# Substitutions in a nanobody against peptidase M15

Target, bacterial peptidase M15: MKPRFGEHFLCEEFACPCCGVALMDRDFMIALNRLRALAGRPIWVNSGFRCFNHNYAIGGAPGSQHMAGRAADIIIVGLTLNEMVELAEQVDAFRDGGIGVYPKKGFIHVDSRGRRARWKE

Starting binder, a nanobody: QVQLQESGGGLVQAGGSLRLSCAASGSISSLANAGWYRQAPGKQRELVAHSNVSGNTTYADSVKGRFTISRDNAKNTVYLQMNSLKPEDTAVYYCNAVILNVGNVVTEYWGQGTQVTVSS

Predicted structure:
């Protein structure tokens, strides 16, 4: 059996493509599994854990929550981007954390940074 | 609304190369995720290669180093370059894409498949 982060996610889904490391924060993964249960539909993980080298190479922020395993870029299939945000707002860690919307790329970012942040790129 | 069309399949000798293309058409705002799956007779469909909009790629272990996925976002097209082909690569290859449509809904689509046959 492949290792999992909770009921709905394989650990490999969050692996950094550069090094294969998937060091995800436990409380973040509890929140993401809650979001998955609330959505009642599959969630694609476009980016989970990022090592320093990968984050730098893709132009990620120096303090990116992805490097701490407290963020993911996700798609909830069959929803609009606004609907994805509305669901994420119902999860305490994401409501009180970061939610970013990427209209040209078709995904949202969620994180458990511990302070509310909202952006659109 | 949205259609995926694969091309580039065919018959090739072992050790040869093929390049598959998958063009998305219709009411598309952007191509978010895309990949290639394959299914041989009597087997389950398996992931071959996947590319997301952030540039992350994933390959099945059996094709690493031989296959390369790439994408052209301006043309809403994804490619699979298949080198050093082996008879065990024989399968129907399916394009899969997650597409942001013009209605701001993100939806998954599948192509009809293209046959790849590798003879010894």
């Amino acid at each position: 059996m492949k290792p999992r982060f909770g009921e709905h996610f394989l650990c490999e889904e969050f692996a950094c493509p550069c090094c294969g490391v998937a060091l995800m924060d436990r409380d973040f993964m509890i929140a993401l599994n809650r979001l998955r249960a609330l959505a009642g539909r599959p969630i694609w993980v476009n980016s989970g854990f990022r090592c320093f080298n990968h984050n730098y190479a893709i132009g990620g922020a120096p303090g990116s929550q992805h490097m701490a395993g407290r963020a993911a870029d996700i798609i909830i299939v069959g929803l609009t981007l606004n609907e994805m945000v509305e669901l994420a707002e119902q999860v305490d860690a994401f409501r009180d954390g970061g939610i970013g919307v990427y209209p040209k790329k078709g995904f949202i970012h969620v994180d458990s940074r511990g302070r509310r942040a909202r952006w659109k790129e | 609304q949205v259609q995926l069309q694969e091309s580039g399949g065919g018959l090739v000798q072992a050790g040869g190369s093929l390049r598959l293309s998958c063009a998305a058409s219709g009411s598309i705002s952007s191509l978010a995720n895309a990949g290639w799956y394959r299914q041989a007779p009597g087997k389950q469909r398996e992931l071959v290669a996947h590319s997301n909009v952030s540039g992350n790629t994933t390959y099945a272990d059996s094709v690493k180093g031989r296959f390369t996925i790439s994408r052209d976002n301006a043309k809403n097209t994804v490619y699979l370059q298949m080198n050093s082909l082996k008879p065990e690569d024989t399968a129907v290859y399916y394009c899969n894409a997650v597409i942001l449509n013009v209605g701001n809904v993100v939806t998954e689509y599948w192509g009809q498949g293209t046959q790849v046959t590798v003879s010894s």

The site includes target strand residues W44, N46, I75, G106 and F107, helix residue M84, and loops carrying P17, G78, L79 and K105. The binder's CDR1 and CDR2 loops hydrogen-bond to N46, while CDR3 rests against I75 and pairs with the backbone of G78 and L79. All structures and binding outcomes here are computed, not measured.

Numbering is sequential along each chain, not by an antibody scheme. Substitutions are always in the binder, and each mutant is built from and compared with the reference, the best design so far.

## V98L

Problem: V98 in CDR3 lies against target W44 and I75. Is V98L predicted to bind more strongly?

Solution: Yes, and it becomes the reference. Leucine keeps the same partners, and its extra carbon probably fills this hydrophobic patch better.

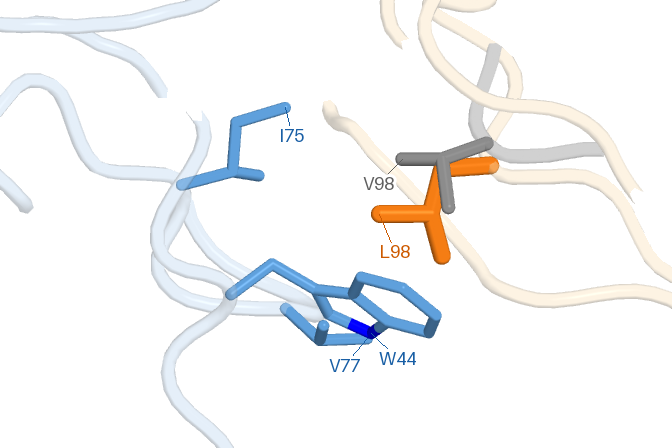
V98L with W44, I75 and V77, showing the old side chain in gray, the new in orange and target residues in blue. The close-ups each come from a single predicted structure, whose polar contacts are dashed; the discussion ignores those that don't recur across predictions.

## V106Y/T107Y

Problem: In CDR3, V106 contacts target I75 and G106 and forms backbone hydrogen bonds with G78 and L79; T107 grazes target V77. Is V106Y/T107Y good or bad for predicted binding?

Solution: Very bad, so the reference stays. No reliable pose emerges. Bulky rings may disrupt the backbone pairing, though this mutant cannot separate the substitutions.

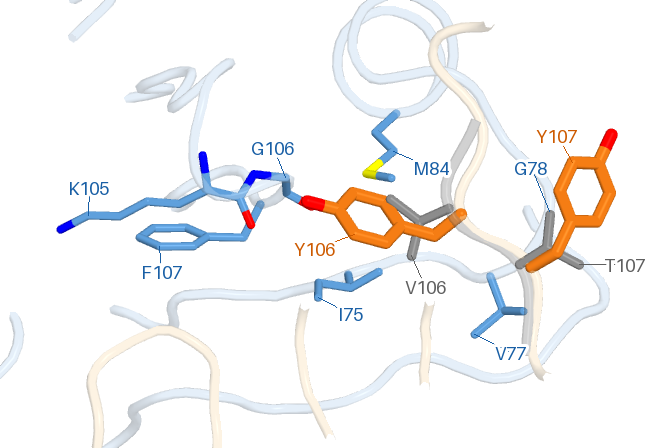
V106Y/T107Y laid onto the earlier pose, near target I75, V77, G78 and M84.

## V105L

Problem: V105 in CDR3 touches target G78 and L79. Is predicted binding diminished in V105L?

Solution: No, it is enhanced, and V105L is kept. Leucine also reaches target T80, plausibly covering more of this loop. Binder L100 and N104 gain contacts with target G106 and L81, respectively.

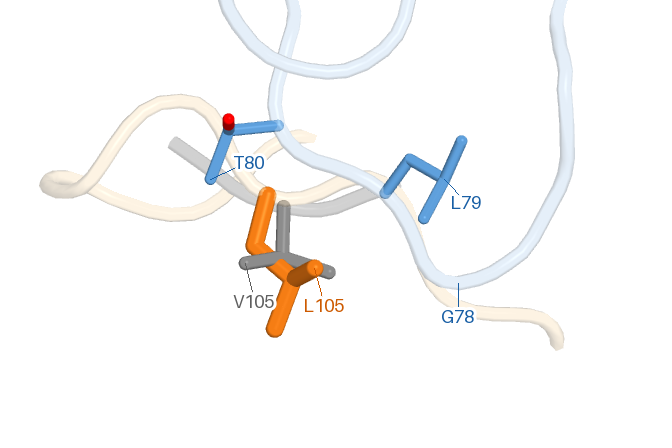
V105L beside target G78, L79 and T80.

## S54L

Problem: S54 in CDR2 just brushes target F107. Would S54L likely compromise the binder's modelled hold?

Solution: Unlikely; the hold stays about the same, as does the reference. Leucine meets target N46, D73 and F107. Covering polar groups may offset the benefit of touching the ring.

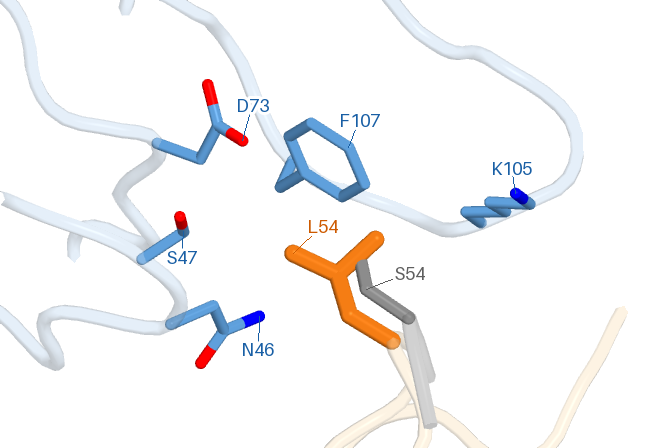
S54L with target N46, D73 and F107.

## L100M

Problem: L100 in CDR3 rests on target G106. Is L100M predicted to bind more strongly?

Solution: No, it appears to bind more weakly and is set aside. Methionine keeps G106 and adds target L81, while binder N104 loses L81. This exchange does not clearly explain the decline.

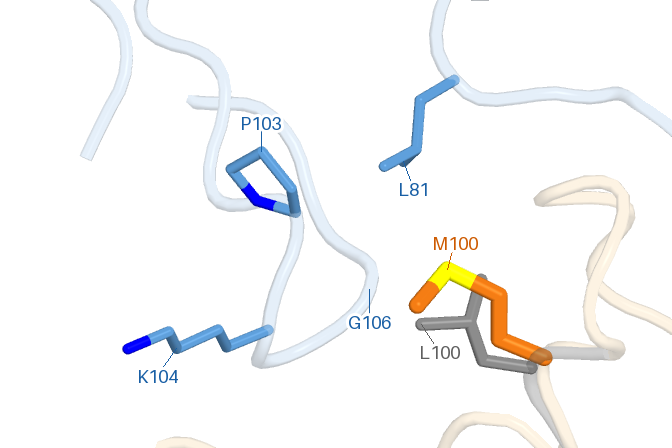
L100M near target L81 and G106.

## N52S

Problem: N52 in CDR2 lies against target N46 and hydrogen-bonds to its backbone. Is N52S good or bad for predicted binding?

Solution: Very bad, and it is dropped. Serine makes the same kinds of contact, and binder S54 now touches N46 too, so the contacts leave the loss unexplained. Asparagine's longer amide may offer better geometry.

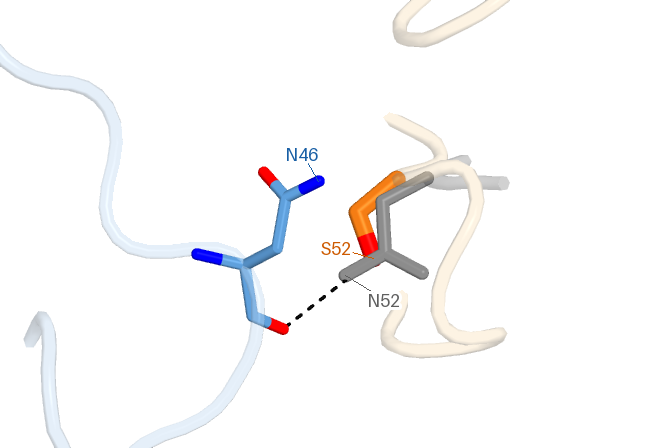
N52S beside target N46.

## V106L

Problem: Binder V106 sits on target I75 and M84, its backbone paired with G78 and L79. Is predicted binding diminished in V106L?

Solution: Yes, greatly, and valine stays. The mutant has no dependable placement. Together with the tyrosine mutant, this suggests a tight space suited to valine, whose branching near the backbone also favors an extended chain.

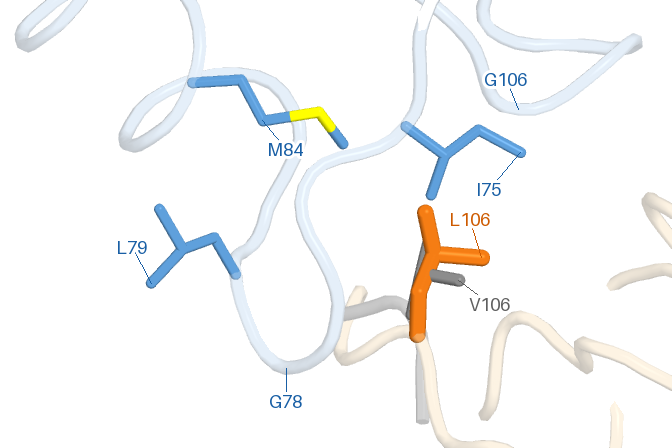
V106L among target I75, G78, L79 and M84.

## A32L/L100M

Problem: A32 in CDR1 barely reaches target I75 and K105, and binder L100 contacts target G106. Would A32L/L100M likely compromise the modelled hold?

Solution: Unlikely; the hold probably tightens, and both substitutions enter the reference. L32 settles against target I75 and G106, M100 retains G106, and binder N104 loses its contacts with target L81. Since L100M alone does worse against the same reference, the gain points to L32, which probably fills space that alanine leaves empty.

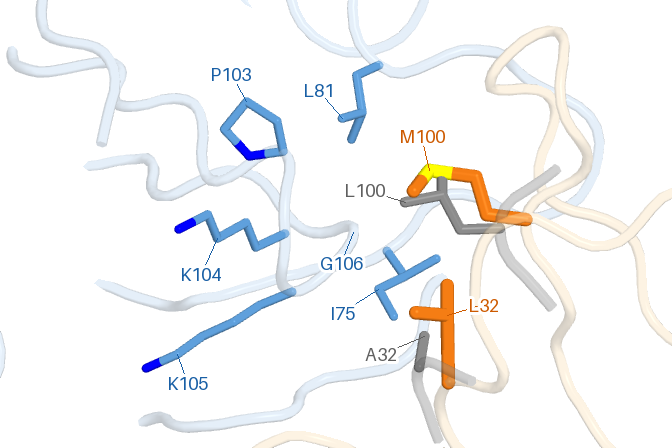
A32L/L100M with target I75, L81, K105 and G106.

## N33S/N52D

Problem: N33 in CDR1 hydrogen-bonds to target N46, and N52 in CDR2 bonds to that residue's backbone. Is N33S/N52D predicted to bind more strongly?

Solution: No, far more weakly, so both asparagines remain. The complex cannot be modelled with confidence. Serine shortens one partner of N46 and aspartate replaces a hydrogen-bond donor with a negative charge; either could be responsible.

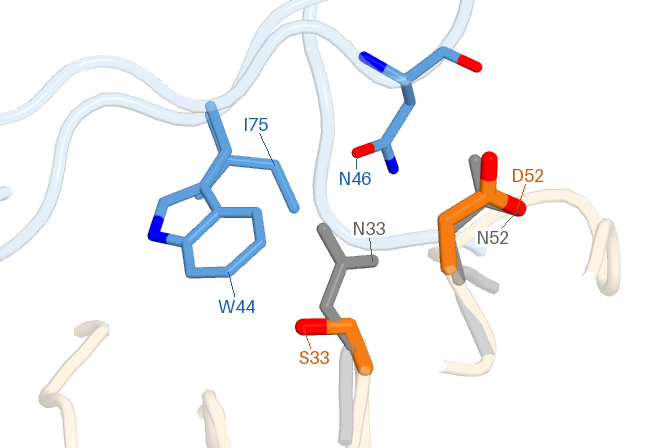
N33S/N52D laid onto the earlier pose, near target W44, N46 and I75.

## N56R

Problem: N56 in CDR2 touches target P17. Is N56R good or bad for predicted binding?

Solution: Neither, and the reference is unchanged. Arginine leaves P17 to hydrogen-bond with the backbone of target E13 and A15, apparently an even trade.

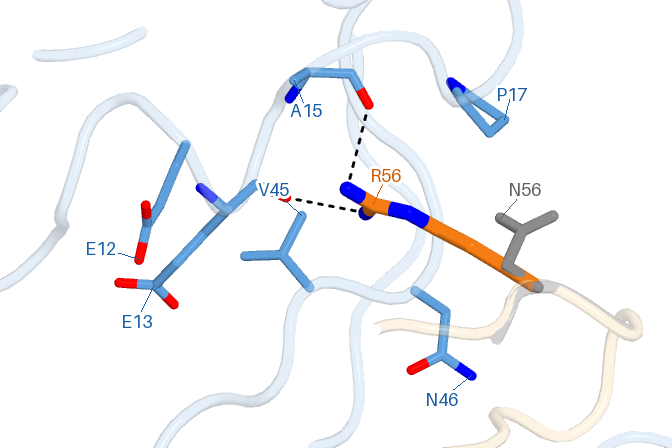
N56R near target E13, A15 and P17.

## N33Y

Problem: Binder N33 hydrogen-bonds to target N46. Is predicted binding diminished in N33Y?

Solution: Yes, severely, and it is discarded. Tyrosine contacts target W44, N46 and I75 and bonds to the backbone of V45 and N46, while binder N52 and S54 gain hydrogen bonds to N46. These added contacts do not explain the loss. Asparagine's own fit to N46 may be what matters.

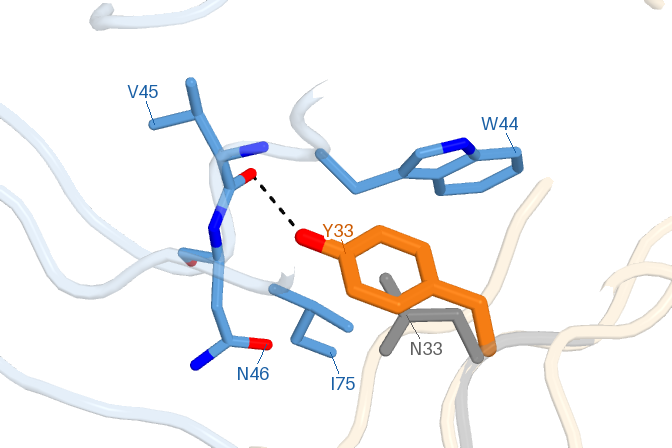
N33Y with target W44, V45, N46 and I75.

## V53T

Problem: V53 in CDR2 leans on target K105 and F107. Would V53T likely compromise the modelled hold?

Solution: Unlikely; it probably tightens, giving a new reference. Threonine stays against K105 and hydrogen-bonds to its backbone and to target N46, though the F107 contact goes. Adding a hydroxyl while preserving valine's shape probably suits this partly polar spot. Elsewhere, binder S54 gains target N46, M100 gains L81, and L32 loses I75.

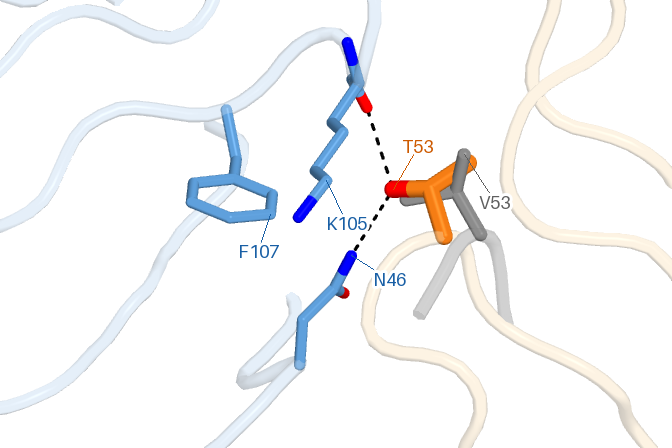
V53T with target N46, K105 and F107.

## N56R

Problem: Binder N56 now touches target P17 and bonds to the N46 backbone. Is N56R predicted to bind more strongly in this setting?

Solution: No, it appears comparable, and N56 stays. Arginine bonds instead to the backbone of target E12 and E13. Its changing partners suggest a flexible side chain without a strongly preferred site.

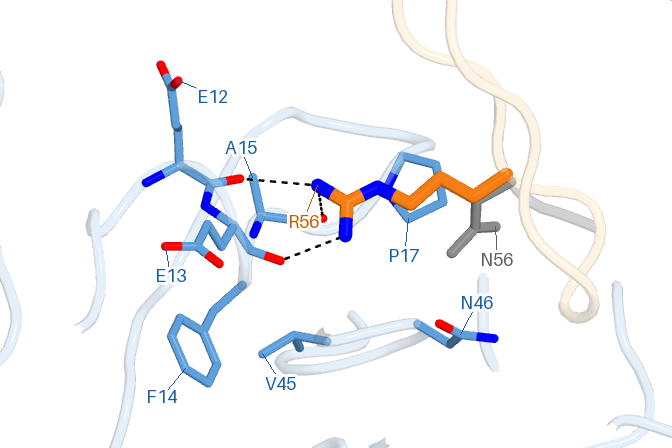
N56R near target E12, E13, P17 and N46.

## T53E/S54N

Problem: In CDR2, T53 hydrogen-bonds to target N46 and the K105 backbone, and S54 touches N46. Is T53E/S54N good or bad for predicted binding?

Solution: Very bad, and neither is kept. No trustworthy pose is found. Glutamate may be too long or be repelled by target D73, but the effect of N54 cannot be separated out.

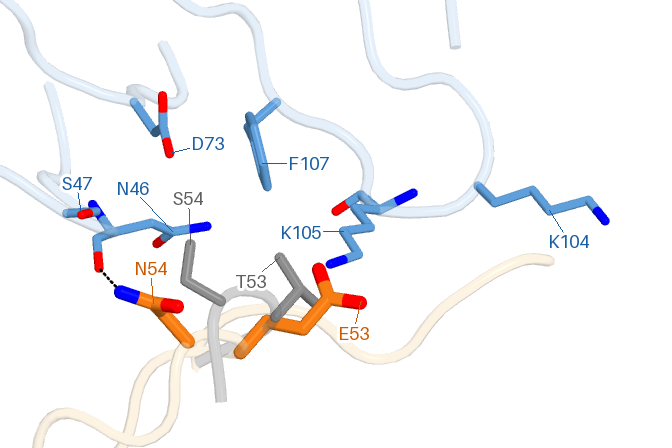
T53E/S54N laid onto the earlier pose, near target N46, D73, K105 and F107.

## T53N

Problem: Binder T53 lies against target K105, bonding to its backbone and to N46. Is predicted binding diminished in T53N?

Solution: Yes, sharply, so threonine remains. Asparagine keeps only the K105 backbone bond, although binder L32 regains target I75. Polarity alone seems insufficient: the compact, branched shape shared by valine and threonine probably matters.

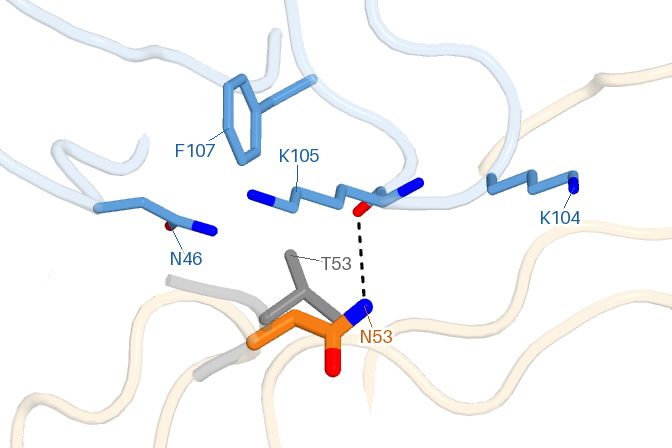
T53N with target N46, K105 and F107.

## S54L/T58K

Problem: In CDR2, S54 touches target N46, and T58 has no lasting target contact. Would S54L/T58K likely compromise the modelled hold?

Solution: Unlikely; it probably tightens, and both are kept. L54 lies against target N46, K105 and F107, and K58 forms a salt bridge with target E12. The earlier neutral result for S54L hints that the charge pair helps, but the reference has since changed, so neither earns sole credit.

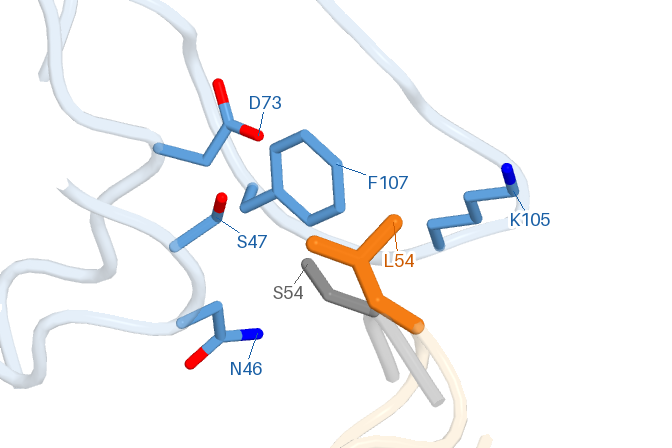
S54L with target N46, K105 and F107.

## The final design

The best design overall carries A32L/V53T/S54L/T58K/V98L/L100M/V105L. It is predicted to bind far better than the starting nanobody, with a confidently modelled interface.

Final sequence: QVQLQESGGGLVQAGGSLRLSCAASGSISSLLNAGWYRQAPGKQRELVAHSNTLGNTKYADSVKGRFTISRDNAKNTVYLQMNSLKPEDTAVYYCNALIMNVGNLVTEYWGQGTQVTVSS

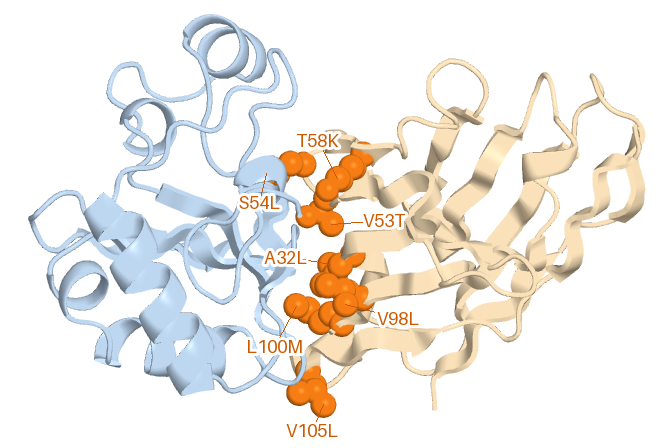
The final complex, with the target pale blue, the binder pale orange and the changed side chains as orange spheres.

## What this target wants

Around target N46, the predictions favor asparagine at binder positions 33 and 52, with threonine at 53 bonding to the target K105 backbone. On the hydrophobic side, they favor leucine at binder 98 against target W44, I75 and V77, at 32 against G106, and at 105 along G78 to T80. Binder 106 does best as valine, resting on target I75 and M84 with its backbone paired to G78 and L79.

Binder K58, opposite target E12, is favored together with L54, while M100 is supported only alongside L32. Position 56 accepts asparagine or arginine.

The predictions argue against enlarging binder V106, replacing N33 or N52, or putting asparagine at 53. Additional contacts alone are a poor guide, as N33Y shows.